Designing a minibinder against a bacterial iron-only hydrogenase system regulator

The binder covers a surface of the iron-only hydrogenase system regulator made up of a helix, an exposed strand and the neighboring loops.

The target sequence is: MSQDNHYILGIHVDDRIKRASDVQQLLTDYGCNIKTRIGLHEVTGNFCAGFGLILLEMIGDADKIGELAKKLDAIEGVSIQQMVFEHP

The starting design, 77 residues long, is: SKLKRAREVAEELAKKYGLKILSLEKEEDKLYVAELKDKEGEIWIFEIYFLYFKGEPIIVVVIFTPSGGEIVYFFPN

Predicted starting complex, target first:
């Protein structure tokens, strides 16, 4: 029986210009802590919107999850929200 | 080269999804972007990233579908 909390990270990227590779590199670095990744985007008439929304279901060490969240939040144009569901 | 490898990856995924590649261009040193069209005429975007995992080069492709969902693939570089 697992006692681990359920961690969900919401990642909003305002502008997908020169920082996109940094975001993707971080997600890759922490790939072992990501159980599920869902990317969403709005489709506009001519091209995809310039922002991104990514939802991550996290697993593993809470310290590693916190590290990722902190590093992502440090990137200009990136906003992080976290949901933690405690398992009794 | 990265361009050659990006084209190989884009072609493999385009075949998988029945897509026609409209363009493939370097956006920055680590990122190539492909624009593709499906049989219904809808536009797909591939973002092809040249990254590293545990010191080893890898390719991460983020596919932007016309329905608003994104698909992620990993390839060896």
């Amino acid at each position: 029986m697992s006692q681990d909390n359920h961690y969900i990270l919401g990642i909003h990227v305002d502008d997908r210009i020169k920082r996109a590779s940094d975001v993707q590199q971080l997600l890759t670095d922490y790939g072992c802590n990501i159980k599920t990744r869902i990317g969403l985007h709005e489709v506009t008439g001519n091209f995809c919107a310039g922002f991104g929304l990514i939802l991550l279901e996290m697993i593993g060490d809470a310290d590693k999850i916190g590290e990722l969240a902190k590093k992502l939040d440090a990137i200009e144009g990136v906003s992080i929200q976290q949901m933690v569901f405690e398992h009794p | 080269s990265k361009l050659k490898r990006a084209r190989e990856v884009a072609e493999e995924l385009a075949k998988k999804y029945g897509l026609k590649i409209l363009s493939l261009e370097k956006e920055e040193d680590k990122l190539y972007v492909a624009e593709l069209k499906d049989k219904e005429g809808e536009i797909w975007i591939f973002e092809i990233y040249f990254l590293y995992f545990k010191g080893e080069p890898i390719i991460v492709v983020v596919i932007f579908t016309p329905s608003g969902g994104e698909i992620v693939y990993f390839f060896p570089n």

The target's helix presents A20, S21, Q24, Q25 and T28, its strand runs from R37 to H41, and a loop beyond holds F47. Every complex here is a model, and every binding outcome is a prediction drawn from those models. Each design adds edits to the current lead, the best design so far, and is compared with it.

1. What do E47G and F53V do to the starting design? Binder E47 forms a salt bridge with target R16, and F53 rests on target T28. Computed binding goes down, and no reliable complex emerges. Glycine removes the charge and may loosen the strand, while valine offers less surface than a ring, so either could be responsible.

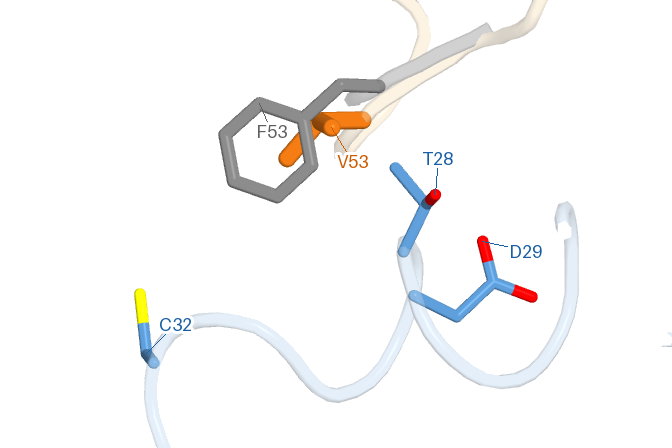
F53V near target T28, D29 and C32, with the old side chain in gray, the new one in orange and target residues in blue. Throughout, dashed lines are the polar contacts of just the one model drawn; the text goes by what most predictions agree on, which may be fewer bonds.

2. How about F64S with G68L? Binder F64 lies against target R16 and H41, and G68 hydrogen-bonds to H41, backbone to backbone. Computed binding stays about level, and the lead is kept. The binder shifts: S64 only grazes H41, L68 has no lasting contact, and E70 loses its backbone bond to target G39. New contacts, including a salt bridge from E70 to target R37, may compensate.

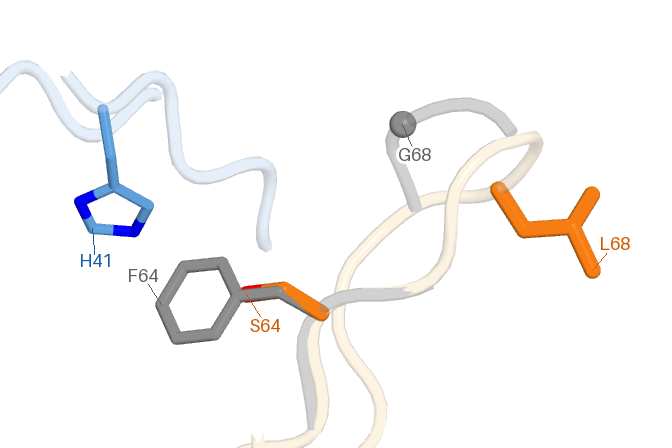
G68L and F64S near target H41, with the old binder laid onto the new pose.

3. What comes of E28Y and G69N? Binder E28 brushes target I17, K18 and S21, and G69 brushes target G39 and H41. Down goes computed binding, with no dependable pose to inspect. Such light contacts explain little, though the larger side chains may fit poorly.

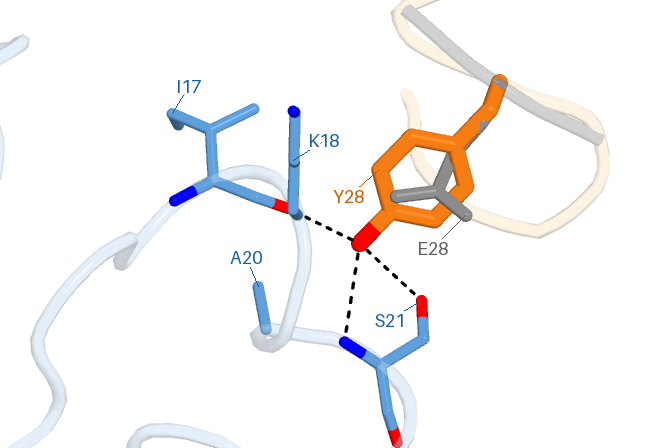
E28Y near target I17, K18, A20 and S21.

4. How do L51Y and I58M play out? Binder L51 sits against Q24 and Q25 of the target helix, while I58 just reaches target T28. Computed binding goes down sharply, and the model cannot place the binder with confidence. A tyrosine ring may be too bulky against the helix, but its effect is not separated from the methionine's.

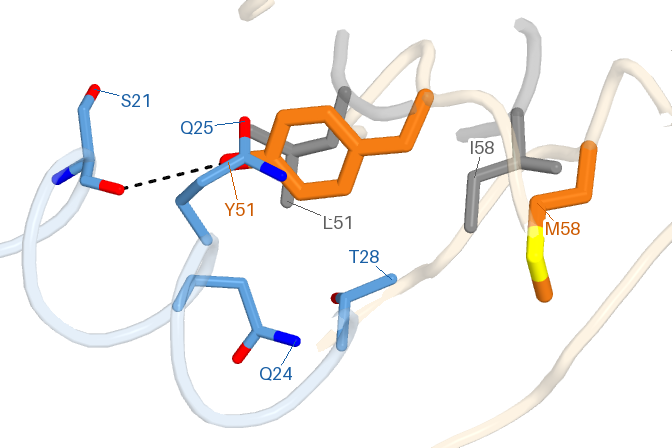
L51Y and I58M near target S21, Q24, Q25 and T28.

5. What happens with I43P and V60Q? Binder I43 has no consistent target contact, and V60 skims target T28. Computed binding goes up, making this the current lead. P43 lightly meets target F47, and Q60 hydrogen-bonds to target Q24. Glutamine's reach and amide plausibly suit this polar patch, although the proline may contribute too.

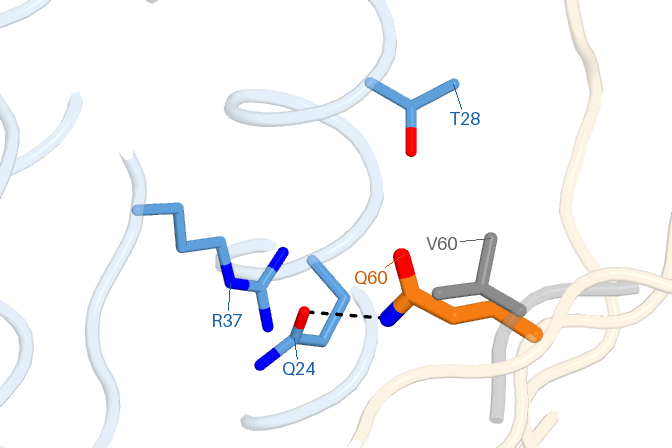
V60Q near target Q24, T28 and R37.

6. What about K30Y and P66I, both in binder loops? K30 has a glancing contact with target S21, and P66 with target V43. The pair sends computed binding far down and leaves no trustworthy pose. The old contacts don't explain this; losing the proline might alter its loop.

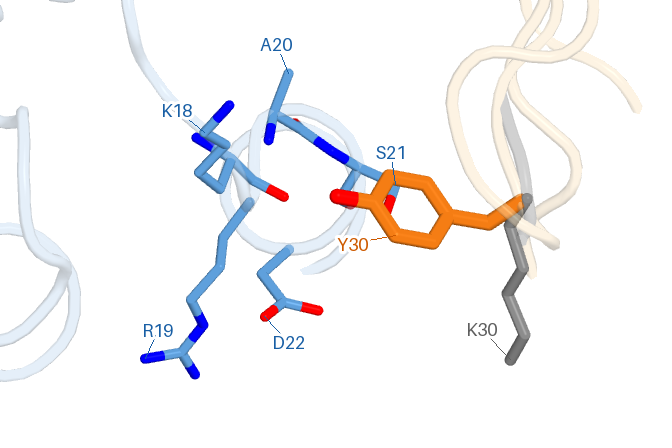
K30Y near target K18 through D22, with the variant laid onto the earlier design's pose.

7. How does E28M fare alongside G68L? In the current lead, binder E28 hydrogen-bonds to the backbone of target R19, A20 and S21, and to the S21 side chain. G68 still bonds to target H41. Computed binding goes down steeply, with no convincing complex. Methionine cannot replace a carboxylate at the start of a helix, which may matter here, since G68L was tolerated in design 2.

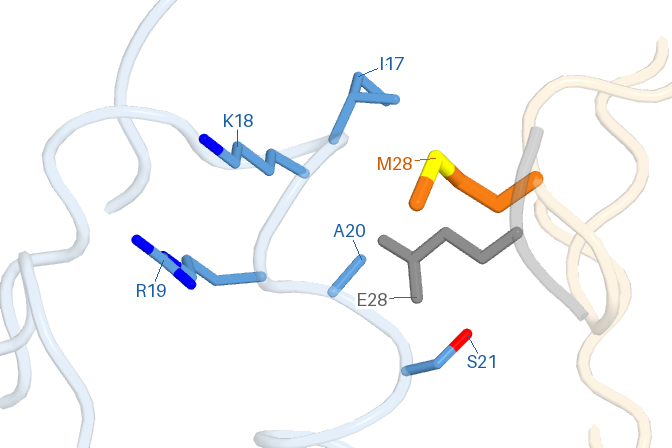
E28M near target I17 through S21.

8. What follows from F64K and E70D? Binder F64 leans on target H41, while E70 lies along target G39, L40 and H41, hydrogen-bonding to G39's backbone and to H41. Computed binding goes up by a wide margin, and both edits join the lead. K64 still leans on H41, D70 keeps the hydrogen bonds, and binder E47 gains one to the backbone of target G50. The shorter acid may fit the strand more neatly, but the edits are not tested apart.

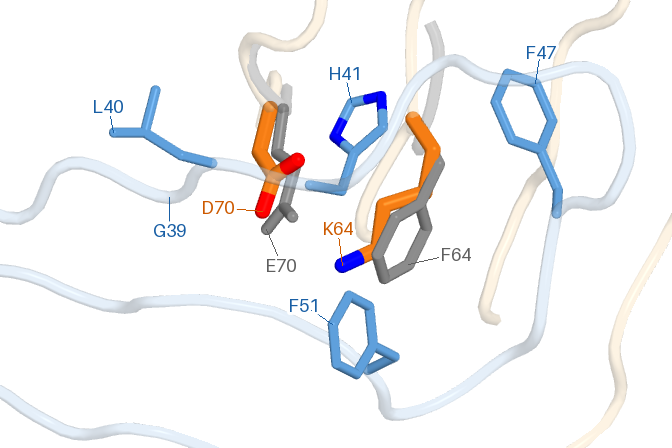
E70D and F64K near target G39, L40, H41, F47 and F51.

9. Where do Q60D and D70L take the design? Binder Q60 now hydrogen-bonds to target Q24 and R37, and D70 to target G39 and H41. Computed binding goes a long way down. D60 bonds to target Q24 and T28 instead. L70 lies against target R37 to G39 without hydrogen bonds, and binder G68 loses its bonds to H41. The loosened strand pairing is a likely cause.

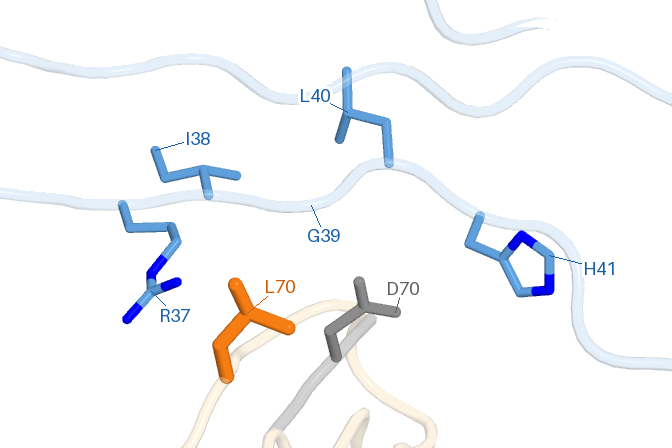
D70L near target R37 through H41.

10. What is the effect of Y52A with Q60I? Binder Y52 bonds to target Q25 through its backbone, and Q60 bonds to target Q24 and R37. The result is computed binding far down. A52 keeps the backbone bond, but I60 merely skims target T28, as the original valine did. Binder E47 also loses its bond to target G50 and sits near the like-charged target D15. Both losses could contribute.

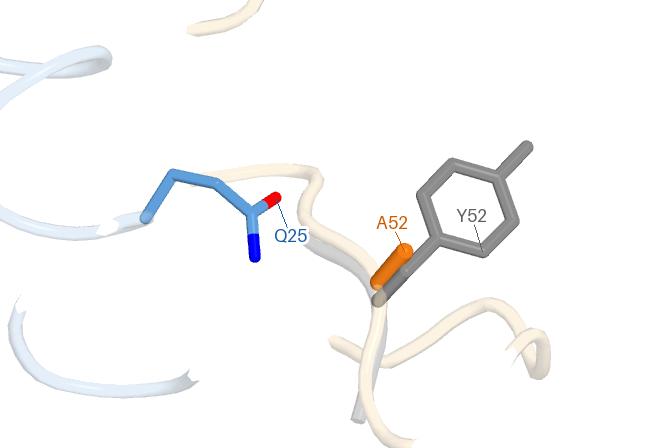
Y52A near target Q25.

11. What do E28L and I58M bring? Binder E28 bonds to target A20 and S21 and rests against target R19, while I58 grazes target T28. Computed binding again goes down heavily. M58 grazes T28 much as before, but L28 makes only faint contacts and no hydrogen bonds. That suggests the missing carboxylate is the larger problem.

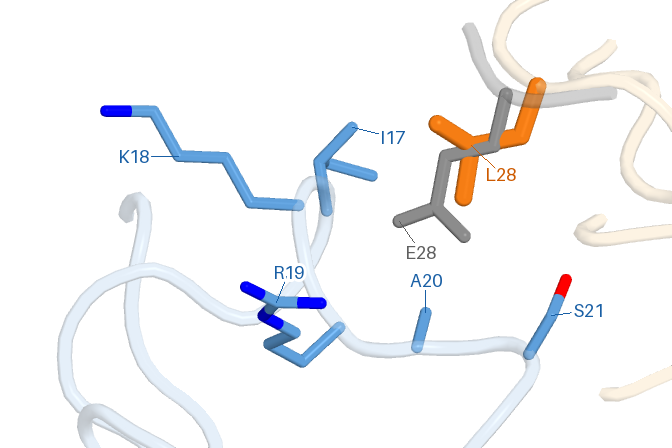
E28L near target I17 through S21.

12. And E28D with L51V, which shorten both side chains? Binder E28 bonds to the start of the target helix, and L51 covers target Q24 and Q25. Computed binding goes down markedly. D28 loses the hydrogen bonds and only brushes target K18 and S21, while V51 meets target Q25 and T28. Aspartate has the same charge as glutamate but probably too little reach, and valine may add to the loss.

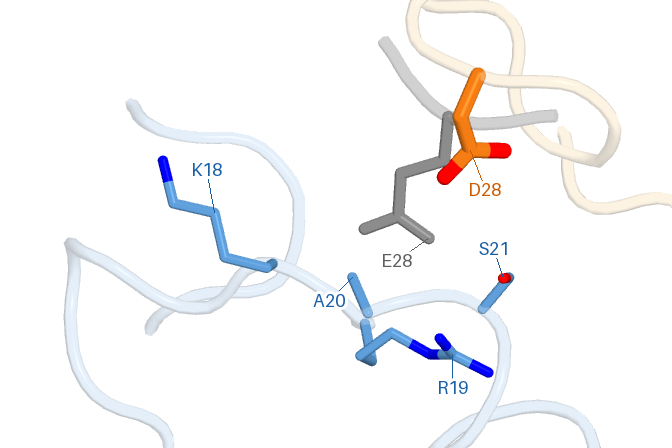
E28D near target K18, R19, A20 and S21.

13. How does the lead respond to V33L and Q60L? Binder V33 contacts target A49, and Q60 bonds to target Q24 and R37. Computed binding hardly moves, so the lead stands. L33 keeps the A49 contact, L60 rests against Q24, and binder L22 and E35 settle against target F47. Packing may make up for the lost hydrogen bonds, so position 60 apparently need not be polar.

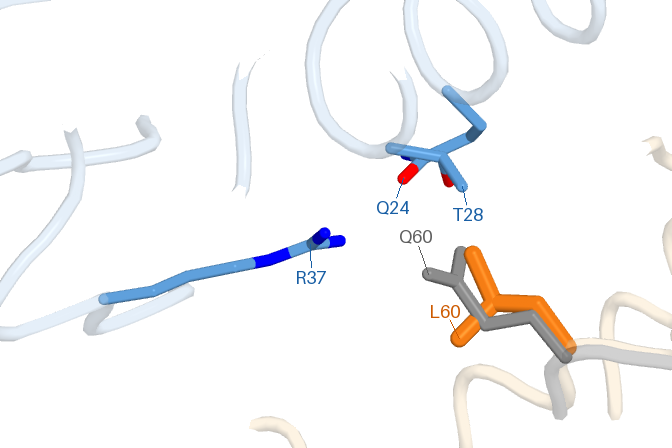
Q60L near target Q24, T28 and R37.

14. What changes with Y49F and G69R? Binder Y49 lies across target A20, S21 and Q24, and G69 faintly touches target G39 to H41. Up goes computed binding, and this design becomes the current lead. F49 covers the same helix residues, so the hydroxyl looks dispensable. R69 adds contact with target L40, while binder L22 and E35 meet target F47 and P43 meets target G45. The extra packing may explain the gain, though neither edit is isolated.

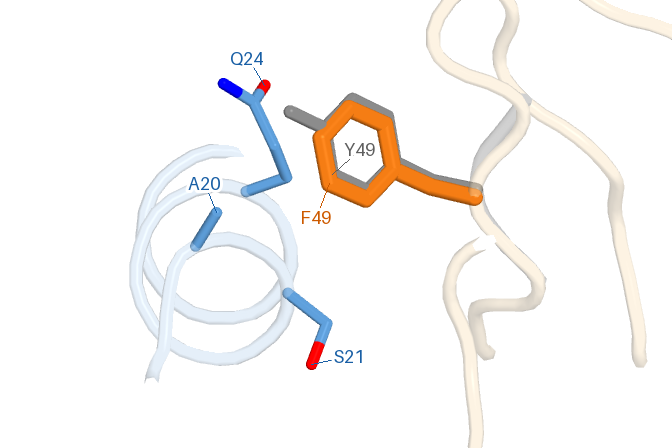
Y49F near target A20, S21 and Q24.

15. What do Y52S and T65Q do? Binder Y52 and T65 use their backbones to bond to target Q25 and H41, respectively. Computed binding is essentially unchanged, and neither edit is kept. Both bonds survive, as expected when side chains are not making them. This also hints that Q60I was the costlier edit in design 10.

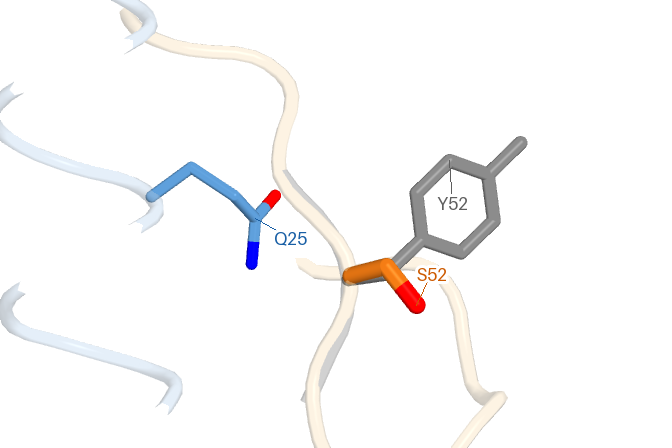
Y52S near target Q25.

16. How about L31G with F49Y? Binder L31 lightly touches target A20, and F49 covers target A20, S21 and Q24. Computed binding goes down substantially. Y49 keeps those contacts, but G31 makes no lasting one, the binder shifts, and E28 loses its bond to the backbone of target A20. Earlier leads carried Y49, so the glycine is the likelier cause, perhaps by weakening the binder's sheet.

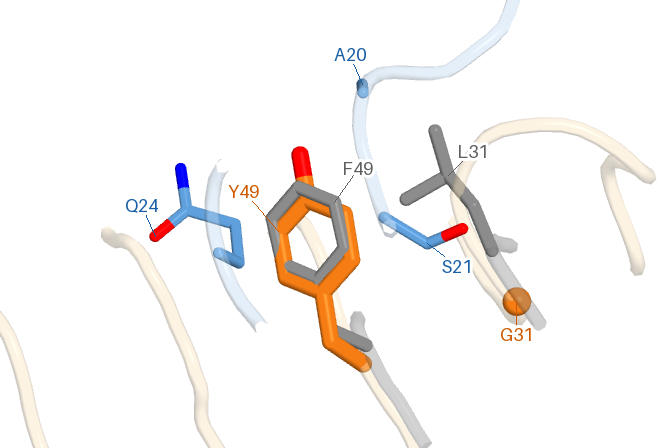
F49Y and L31G near target A20, S21 and Q24.

17. What results from G68L and D70I? Binder G68 and D70 pair with the backbones of target H41 and G39, and D70 also rests on target L40. Computed binding goes far down. Neither new residue holds a target contact, and binder L22 and E35 leave target F47. The bulky hydrophobic side chains appear to undo the strand pairing, and a new salt bridge from binder E27 to target K18 does not offset it.

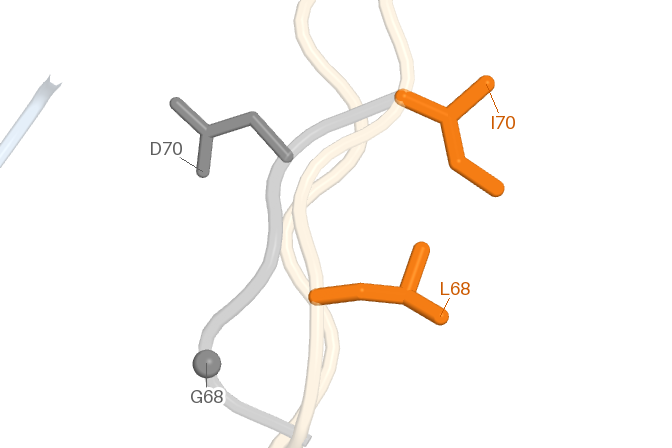
D70I and G68L, with the old binder laid onto the new pose and no target residue close enough to be drawn.

18. What about G68A and D70E? Binder G68 bonds to target H41, and D70 to target G39 and H41. These edits take computed binding down sharply. A68 only grazes the target strand, E70 touches G39 without the hydrogen bonds, and binder Q60 loses its bond to target R37. Glutamate made those strand bonds in the starting design, so alanine's added methyl may be what disturbs the pairing.

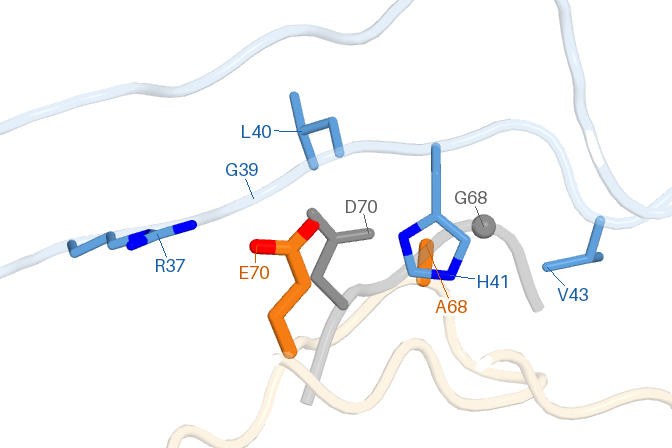
D70E and G68A near target R37, G39, L40, H41 and V43.

The best design overall is design 14, which carries I43P, Y49F, V60Q, F64K, G69R and E70D. Its computed binding is far above that of the start, and its interface is modeled with confidence.

Its sequence is: SKLKRAREVAEELAKKYGLKILSLEKEEDKLYVAELKDKEGEPWIFEIFFLYFKGEPIIQVVIKTPSGRDIVYFFPN

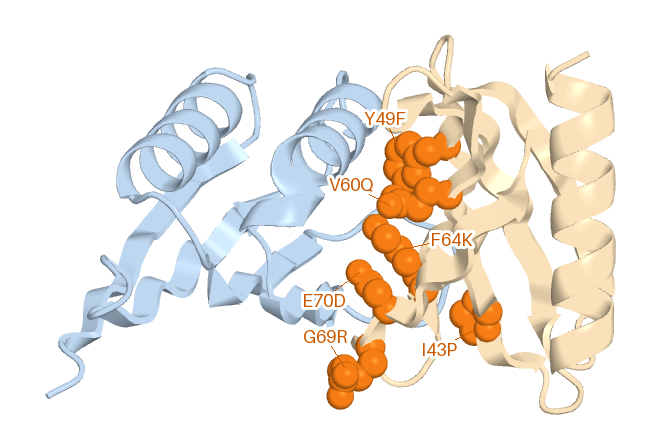
The whole final complex, with the target in pale blue, the binder in pale orange and side chains that differ from the start as orange spheres.

The predictions favor a binder that pairs with the target's exposed strand while covering its helix, although edits came in pairs and single preferences remain inferences. Along the strand, they favor glycine at binder position 68 and aspartate at 70, bonding to target H41 and G39, with K64 and R69 resting on target H41 and L40. At the start of the helix, they favor glutamate at binder position 28, acidic and long enough to reach the backbone.

The helix face suits an aromatic ring at binder position 49, leucine at 51 and phenylalanine at 53. Position 60 suits glutamine, which bonds to target Q24 and R37, though leucine seems tolerated. Binder L22, E35, P43 and I45 gather around target F47. Positions 52 and 65 bond through the backbone and appear more forgiving.

The changes to avoid, by these predictions, are replacing binder E28 or L51, putting a hydrophobic residue at 70, and introducing glycine at 31 or 47. A side chain at 68 is also risky: it is tolerated only once, in a shifted pose.